# Shaping a nanobody against a bacterial cytoskeletal protein

The target was a polymer-forming cytoskeletal protein from bacteria, or possibly one domain of it.

Target sequence: MSDVIVIDGDMTTFKPSFGAATVVVRPGRITASGKARVLGKLACVVGDETSVSVAGCMYSAGPYSIPGTGTLSIASLAANQQAGTCQTGSKKLLLKGGSFTARFTVSVPAMQPPPGPGSPIPDPTPTYSGSGSFVATDATVKAG

Starting nanobody: EVQLVESGGGLVQAGGSLRLSCVASGITFSYYSSAWYRQPPGNERDWVATILSGITNYADSVKGRFTVSRDNAKNTLYLQMNSLEPEDTATYYCWDAINFIWGQGTLVTVSS

Folding the sequences together gives this model.
């Protein structure tokens, strides 16, 4: 069975749950690096997922209820998001597939309010893992 | 003046339900981070639940039994507590991250 191709300018969505962290997510956008066109749009290849970066998202994490901020990105693709066929110029096409692994990288740590007198305690965790999906502009355009 | 006032605590039998309210004055709850904490007798204050821009998160011990929500028209944060256990006995506090204030607390006692 063929799968939907990811094209230049397609969006990504992220689930707000990142383990112990909850992120106020915003959609990302992928930029194609290749030259092949589908319906007048550049098709994305494996490696183009590194163009997805959503800065300035608020988060909280368990007892760290005073919000911090960080950046959403794609940590790794699932196997079903990569075309299996031989490529010209060394790059596989990027497919919608299932869910990719997402990363949330902390910029300003969330803080725990003090249970009594004292200073807020910063979240010591530098990154959180989550998941997301590609949103295909044309779900009928498939590889194969 | 910014104030948080909790209410809805009381004595309830195990397995019962209570709904706590936290009414804010001098601020609005729209899109800021609000949380519930609880302090069991003789123990430290523990995190219960957070609502951040409509997204909720819960401590493992209450997940599936407690629900945090917000009614912006009434400027009120709620904690719906179902299937209460004696271990839920505590003073429950509302927290406001923007103004760095606690409410006064409301006592919940769950009897066997």
């Amino acid at each position: 069975m063929s799968d939907v191709i990811v094209i230049d300018g397609d969006m990504t969505t992220f689930k707000p749950s990142f383990g112990a962290a909850t992120v106020v997510v915003r959609p990302g956008r992928i930029t194609a690096s290749g030259k092949a066109r589908v319906l007048g749009k550049l098709a994305c290849v494996v490696g183009d997922e590194t163009s997805v970066s959503v800065a300035g998202c608020m988060y909280s994490a368990g007892p760290y209820s005073i919000p911090g901020t960080g950046t959403l990105s794609i940590a790794s693709l699932a196997a079903n998001q990569q075309a299996g066929t031989c490529q010209t110029g060394s790059k596989k096409l990027l497919l919608k597939g299932g869910s990719f692994t997402a990363r949330f990288t902390v910029s300003v740590p969330a803080m725990q309010p003090p249970p009594g007198p004292g200073s807020p305690i910063p979240d010591p965790t530098p990154t959180y893992s989550g998941s997301g999906s590609f949103v295909a502009t044309d779900a009928t355009v498939k590889a194969g | 003046e910014v104030q948080l006032v909790e209410s809805g605590g009381g004595l309830v039998q195990a397995g019962g339900s209570l709904r706590l309210s936290c009414v804010a004055s001098g601020i609005t709850f729209s899109y800021y981070s609000s949380a519930w904490y609880r302090q069991p007798p003789g123990n430290e204050r523990d995190w219960v639940a957070t609502i951040l821009s409509g997204i909720t998160n819960y401590a493992d011990s209450v997940k599936g039994r407690f629900t945090v929500s917000r009614d912006n028209a009434k400027n009120t944060l709620y904690l719906q507590m179902n299937s209460l256990e004696p271990e839920d006995t505590a003073t429950y506090y509302c927290w406001d991250a923007i103004n760095f204030i606690w409410g006064q607390g409301t006592l919940v006692t769950v009897s066997s």

The site combined strand residues, including T22 and M58, with loops bearing V24, the stretch from G62 to P67, and prolines P113 to P115 and P120. Numbering runs sequentially along each chain rather than following an antibody scheme. Nothing was measured: the structures were predicted, and every outcome was inferred from them.

Initially, the nanobody's CDR2 loop lay against the target's strands, and CDR3 covered target I66. Binder S33 in CDR1 and framework residues Y37 and W47 hydrogen-bonded to the backbone of target S65, P63 and G62, respectively. Each round altered the best design so far, called the parent. All substitutions were in the binder.

## CDR2 and its CDR1 neighbour

In round 1, L52F+S53R+I55E made binding far less likely, by the model. All three original residues had touched target V24, with L52 also reaching M58, Y59, S60 and P67, and I55 reaching P16 and T22. The variant could not be placed reliably. Two charges and a bulky ring may have suited this largely nonpolar patch poorly.

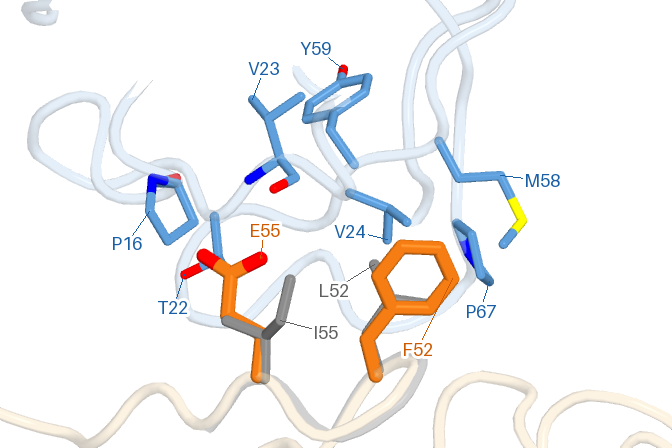
L52F and I55E, laid onto the parent's pose near target T22, V24 and M58, with old side chains gray, new ones orange and target residues blue. Throughout, dashed lines are the polar contacts of just the one model drawn; only those that persist from model to model count as bonds in the text.

Round 2 tried S33Y+L52N+N57Y, and the predicted chance of binding fell sharply. Binder S33 had bonded to target S65 and rested on P67, while binder N57 had hydrogen-bonded to T22 and the A20 backbone. No dependable complex emerged. Plausibly, the tyrosines crowded these bonding sites while asparagine weakened the packing at 52.

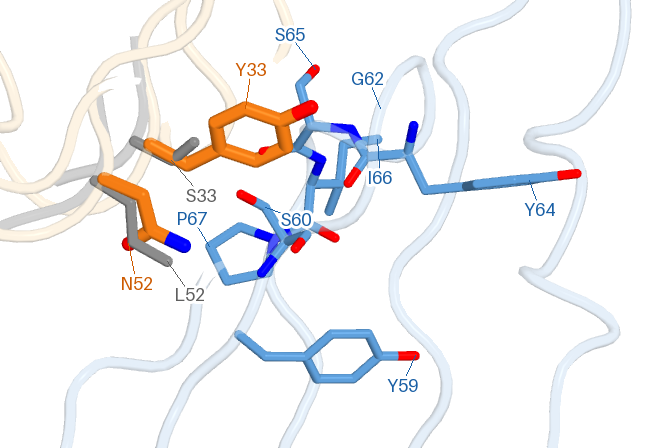
L52N and S33Y, laid onto the parent's pose near target S60, S65 and P67.

## CDR3 beside the proline-rich loop

F100L, in round 3, was much less likely to bind, according to the model. The phenylalanine had packed against target I66 and P120, and without it the binding position became uncertain. Since leucine is also hydrophobic, this lone substitution suggested a need for the ring's reach or flat face. The starting design remained the parent.

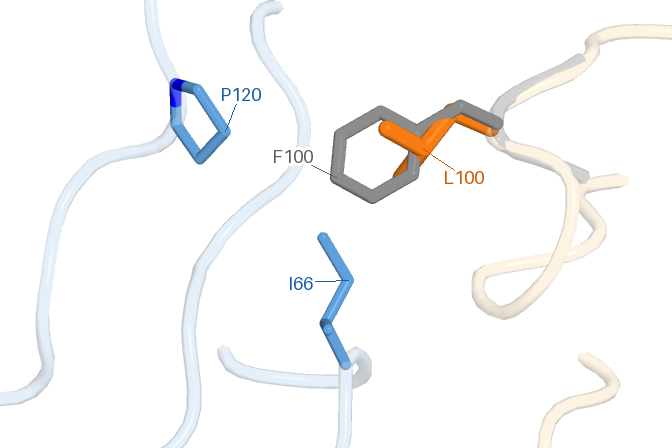
F100L, laid onto the parent's pose beside target I66 and P120.

## The patch around target V24

With S53F in round 4, the model judged binding more likely. Serine had touched only target V24, whereas phenylalanine reached M58 too, although neighbouring binder L52 lost contact with M58 and S60. Covering valine and methionine with a nonpolar ring probably outweighed that loss. This variant became the parent.

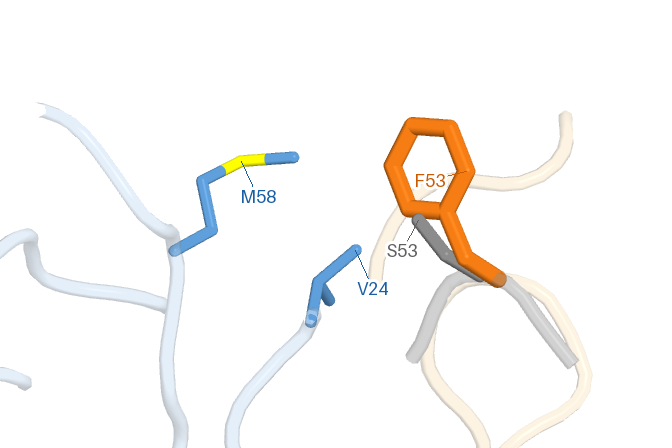
S53F beside target V24 and M58.

Round 5 introduced L52I+I55L+I98L, which raised the modelled likelihood of binding. Binder I52 kept target V24 and P67 but let go of Y59, and L55 retained P16, T22 and V24. CDR3 position 98 made no consistent contact before or after. The contacts did not explain the gain, and no single substitution could be credited. All three were carried forward with F53.

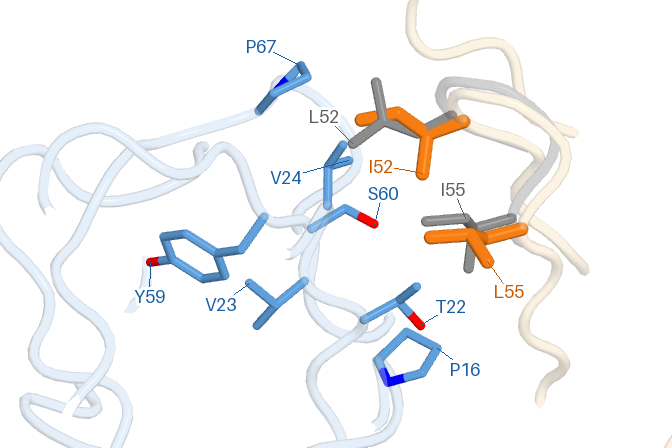
I55L and L52I among target P16, T22, V24 and P67.

## Across the three CDRs

Y32T+F53D+F100I left the round 6 design far less likely to bind in the model. Binder Y32, in CDR1, had lain against target M58 and P67, but threonine made no lasting contact. D53 kept V24 and lost M58, I100 held neither I66 nor P120, and binder N57 lost its hydrogen bond to T22. Removing three rings apparently stripped away too much packing.

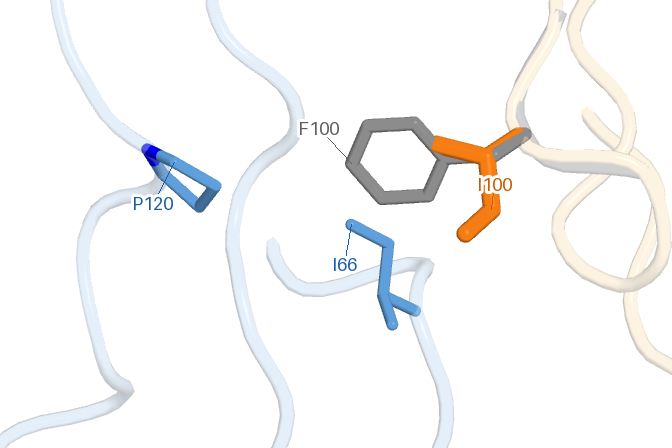
F100I near target I66 and P120.

Round 7 tested T56I, with essentially no change in the predicted chance of binding. This CDR2 threonine had only grazed target T22, and isoleucine found no steady partner, though binder I52 picked up target Y59. A hydrophobic group seemingly had little to cover here, and it was not kept.

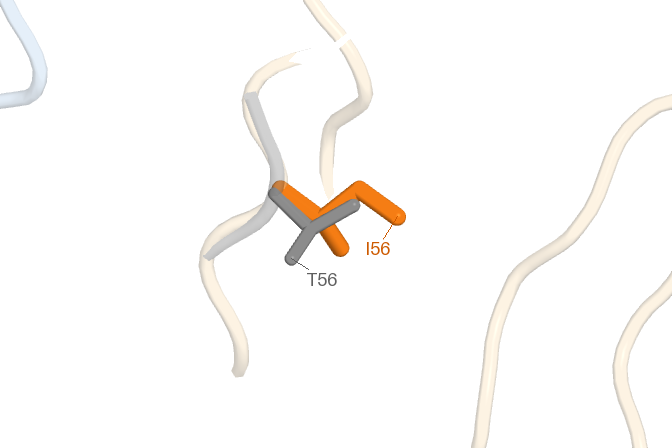
T56I, with no target residue close enough to be drawn.

The model rated Y32R+S33N+A97Q, from round 8, far less likely to bind. In the parent, Y32 and S33 had shared target P67, and A97 in CDR3 had sat against I66. The variant had no trustworthy placement, perhaps because polar groups suited those hydrocarbon surfaces badly or because positions 33 and 97 lacked room.

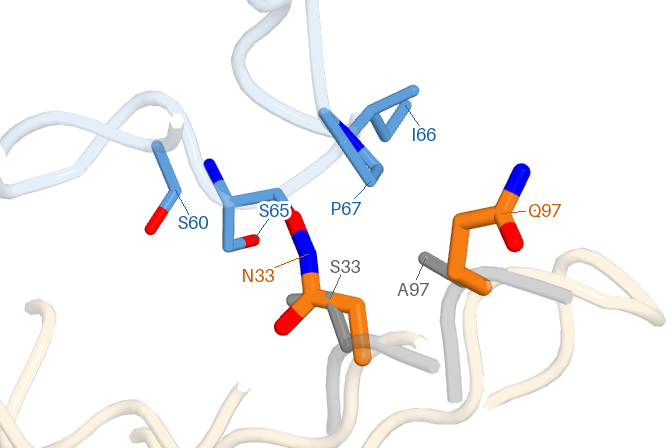
S33N and A97Q near target S65, I66 and P67.

In round 9, L55Q+T56E+F100W lowered the computed likelihood of binding. Binder Q55 still met target P16 and T22 but lost V24. E56 skimmed T22 as threonine had, and W100 preserved packing on I66 and P120. The lost valine contact was a plausible cause, although the new charge or larger ring could have contributed.

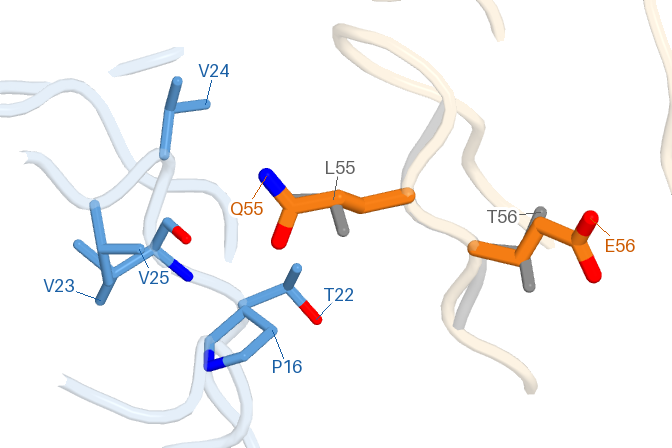
L55Q and T56E near target P16, T22 and V24.

## Around target S65, I66 and P67

Binding became far less likely, by the model, with A35K+T56I+W95F in round 10. Binder A35 in CDR1 had brushed target S65, and W95 in CDR3 had spanned I66 and P113. No convincing arrangement was found. Because T56I alone had been neutral, suspicion fell on the long, charged lysine and the smaller ring at 95.

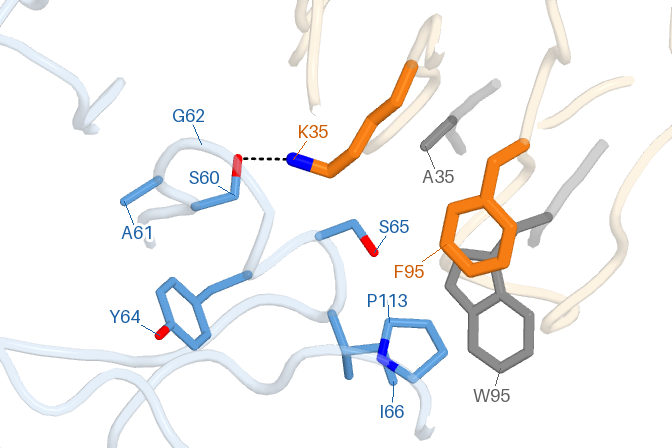
W95F and A35K near target S65, I66 and P113.

Round 11 combined S33Y+I52F+L55V and was predicted to be much less likely to bind. Binder S33 and I52 had both touched target P67, while L55 had covered P16, T22 and V24. The model could not settle on a complex. S33Y and phenylalanine at 52 had each appeared in an earlier setback, hinting at crowding, though the shorter valine might also have mattered.

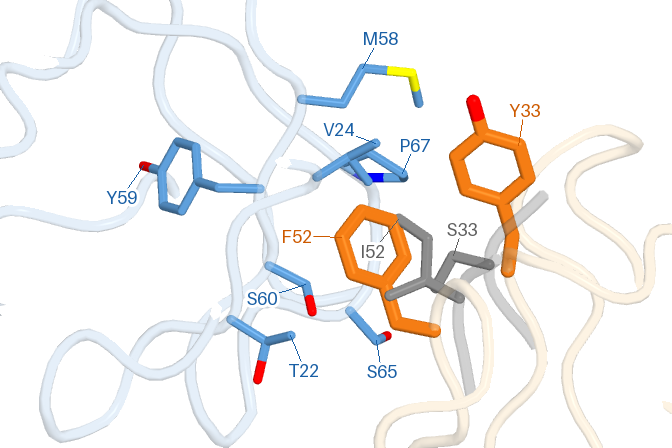
I52F and S33Y near target V24, S65 and P67.

For S33L+T50S+A97I, in round 12, the modelled prospect of binding dropped steeply. CDR2 residue T50 had by then only lightly touched target S60, G62 and S65. The new contacts could not be established, but leucine could not supply serine's side-chain hydrogen bonding, and isoleucine may have been too large against target I66.

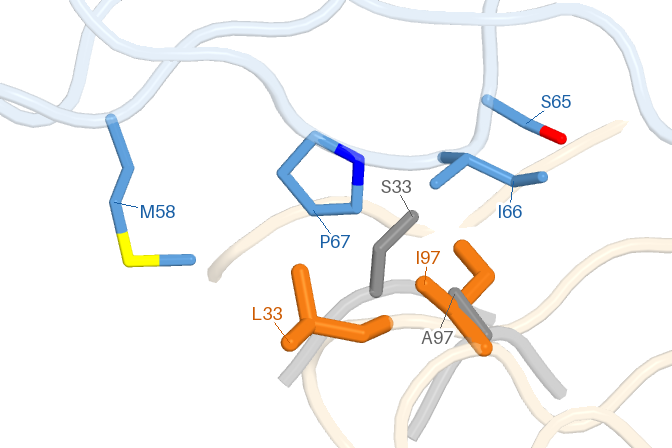
A97I and S33L near target S65, I66 and P67.

## The flanks of target M58 and I66

Y32F+S34Q+F100Y, in round 13, was about as likely to bind as the parent, by the model. Binder F32 kept target M58 and P67, suggesting that tyrosine's hydroxyl was dispensable. CDR1 position 34 still had no regular contact. Y100 kept I66 but lost P120, while binder I52 gained Y59. The parent was retained.

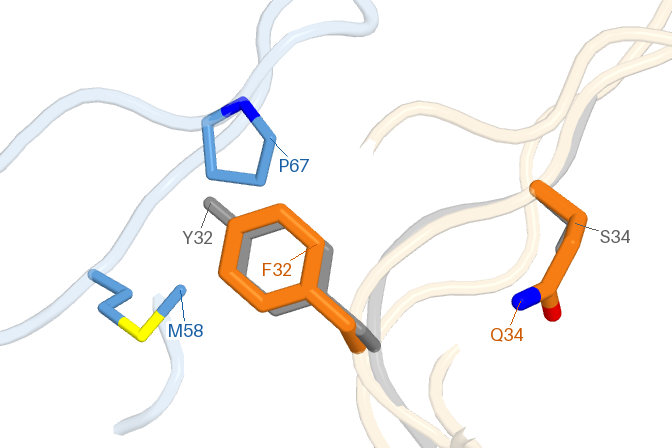
Y32F and S34Q, with target M58 and P67.

Round 14 brought T50E+I52L+F100Y, which the model found far less likely to bind. The parent's I52 had packed on target V24 and P67, and F100 on I66 and P120, but the variant's position was unresolved. L52 and Y100 had each been accommodated before, so the likeliest culprit was glutamate, placing a charge close to target S60, G62 and S65.

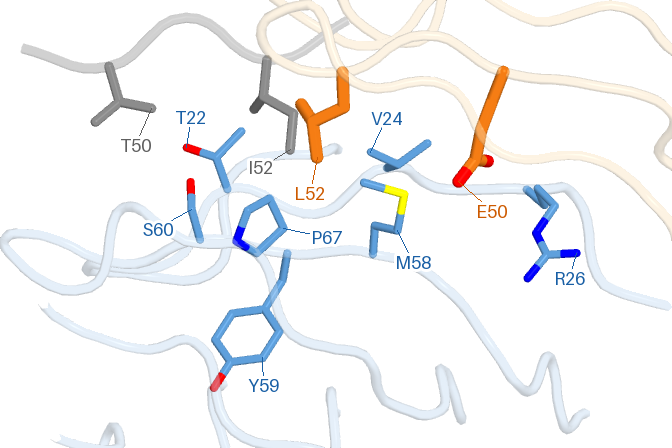
I52L and T50E near target V24, S60 and P67.

In round 15, Y32S+S33G+F53Y greatly reduced the predicted likelihood of binding, and no reliable complex formed in the model. Serine removed the ring that had covered target M58 and P67, glycine removed the side chain beside S65, and tyrosine added a hydroxyl near V24 and M58. Their separate effects could not be distinguished.

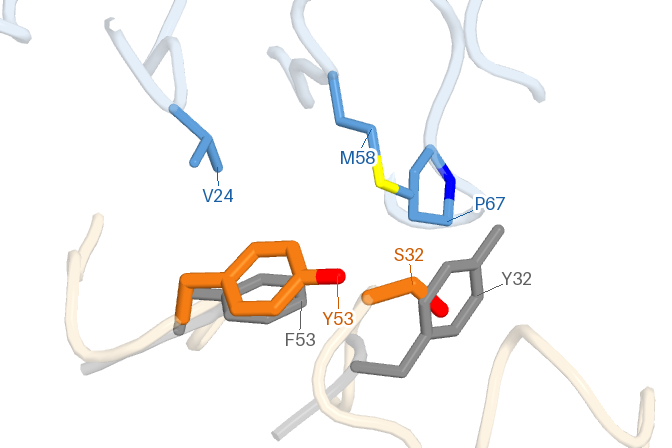
F53Y and Y32S near target V24, M58 and P67.

## The resulting interface

The best design overall came from round 5 and carried L52I+S53F+I55L+I98L. By the model, it was far more likely to bind than the starting nanobody, and its interface was confidently predicted.

Final nanobody: EVQLVESGGGLVQAGGSLRLSCVASGITFSYYSSAWYRQPPGNERDWVATIIFGLTNYADSVKGRFTVSRDNAKNTLYLQMNSLEPEDTATYYCWDALNFIWGQGTLVTVSS

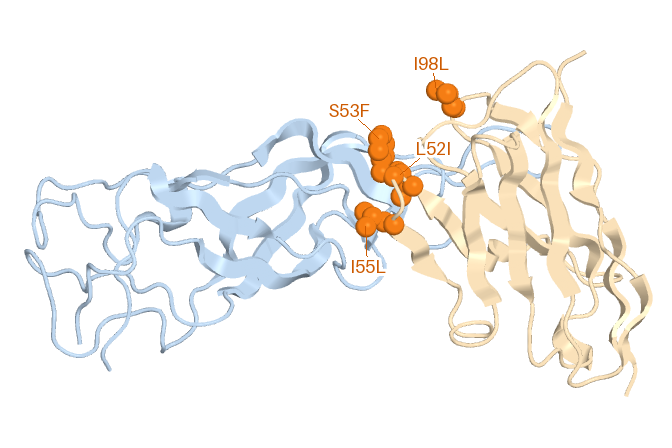
The whole final complex, with the target pale blue, the binder pale orange and side chains that differ from the start as orange spheres.

The predictions favored nonpolar coverage of target V24, M58 and P67: an aliphatic binder residue at 52, phenylalanine at 53, leucine at 55 and a ring at 32. Over target I66 they favored W95, a small residue at 97 and an aromatic at 100, where phenylalanine also reached P120.

Binder S33 and N57 supplied hydrogen bonds, as did framework Y37, W47 and W102, while R45 packed on target P115. Those framework positions were never varied.

The clearest substitution to avoid was F100L. Designs that replaced S33, enlarged A97, or put charge at 35, 50, 53 or 55 also fared poorly in the predictions, although each of those warnings rested on combined substitutions.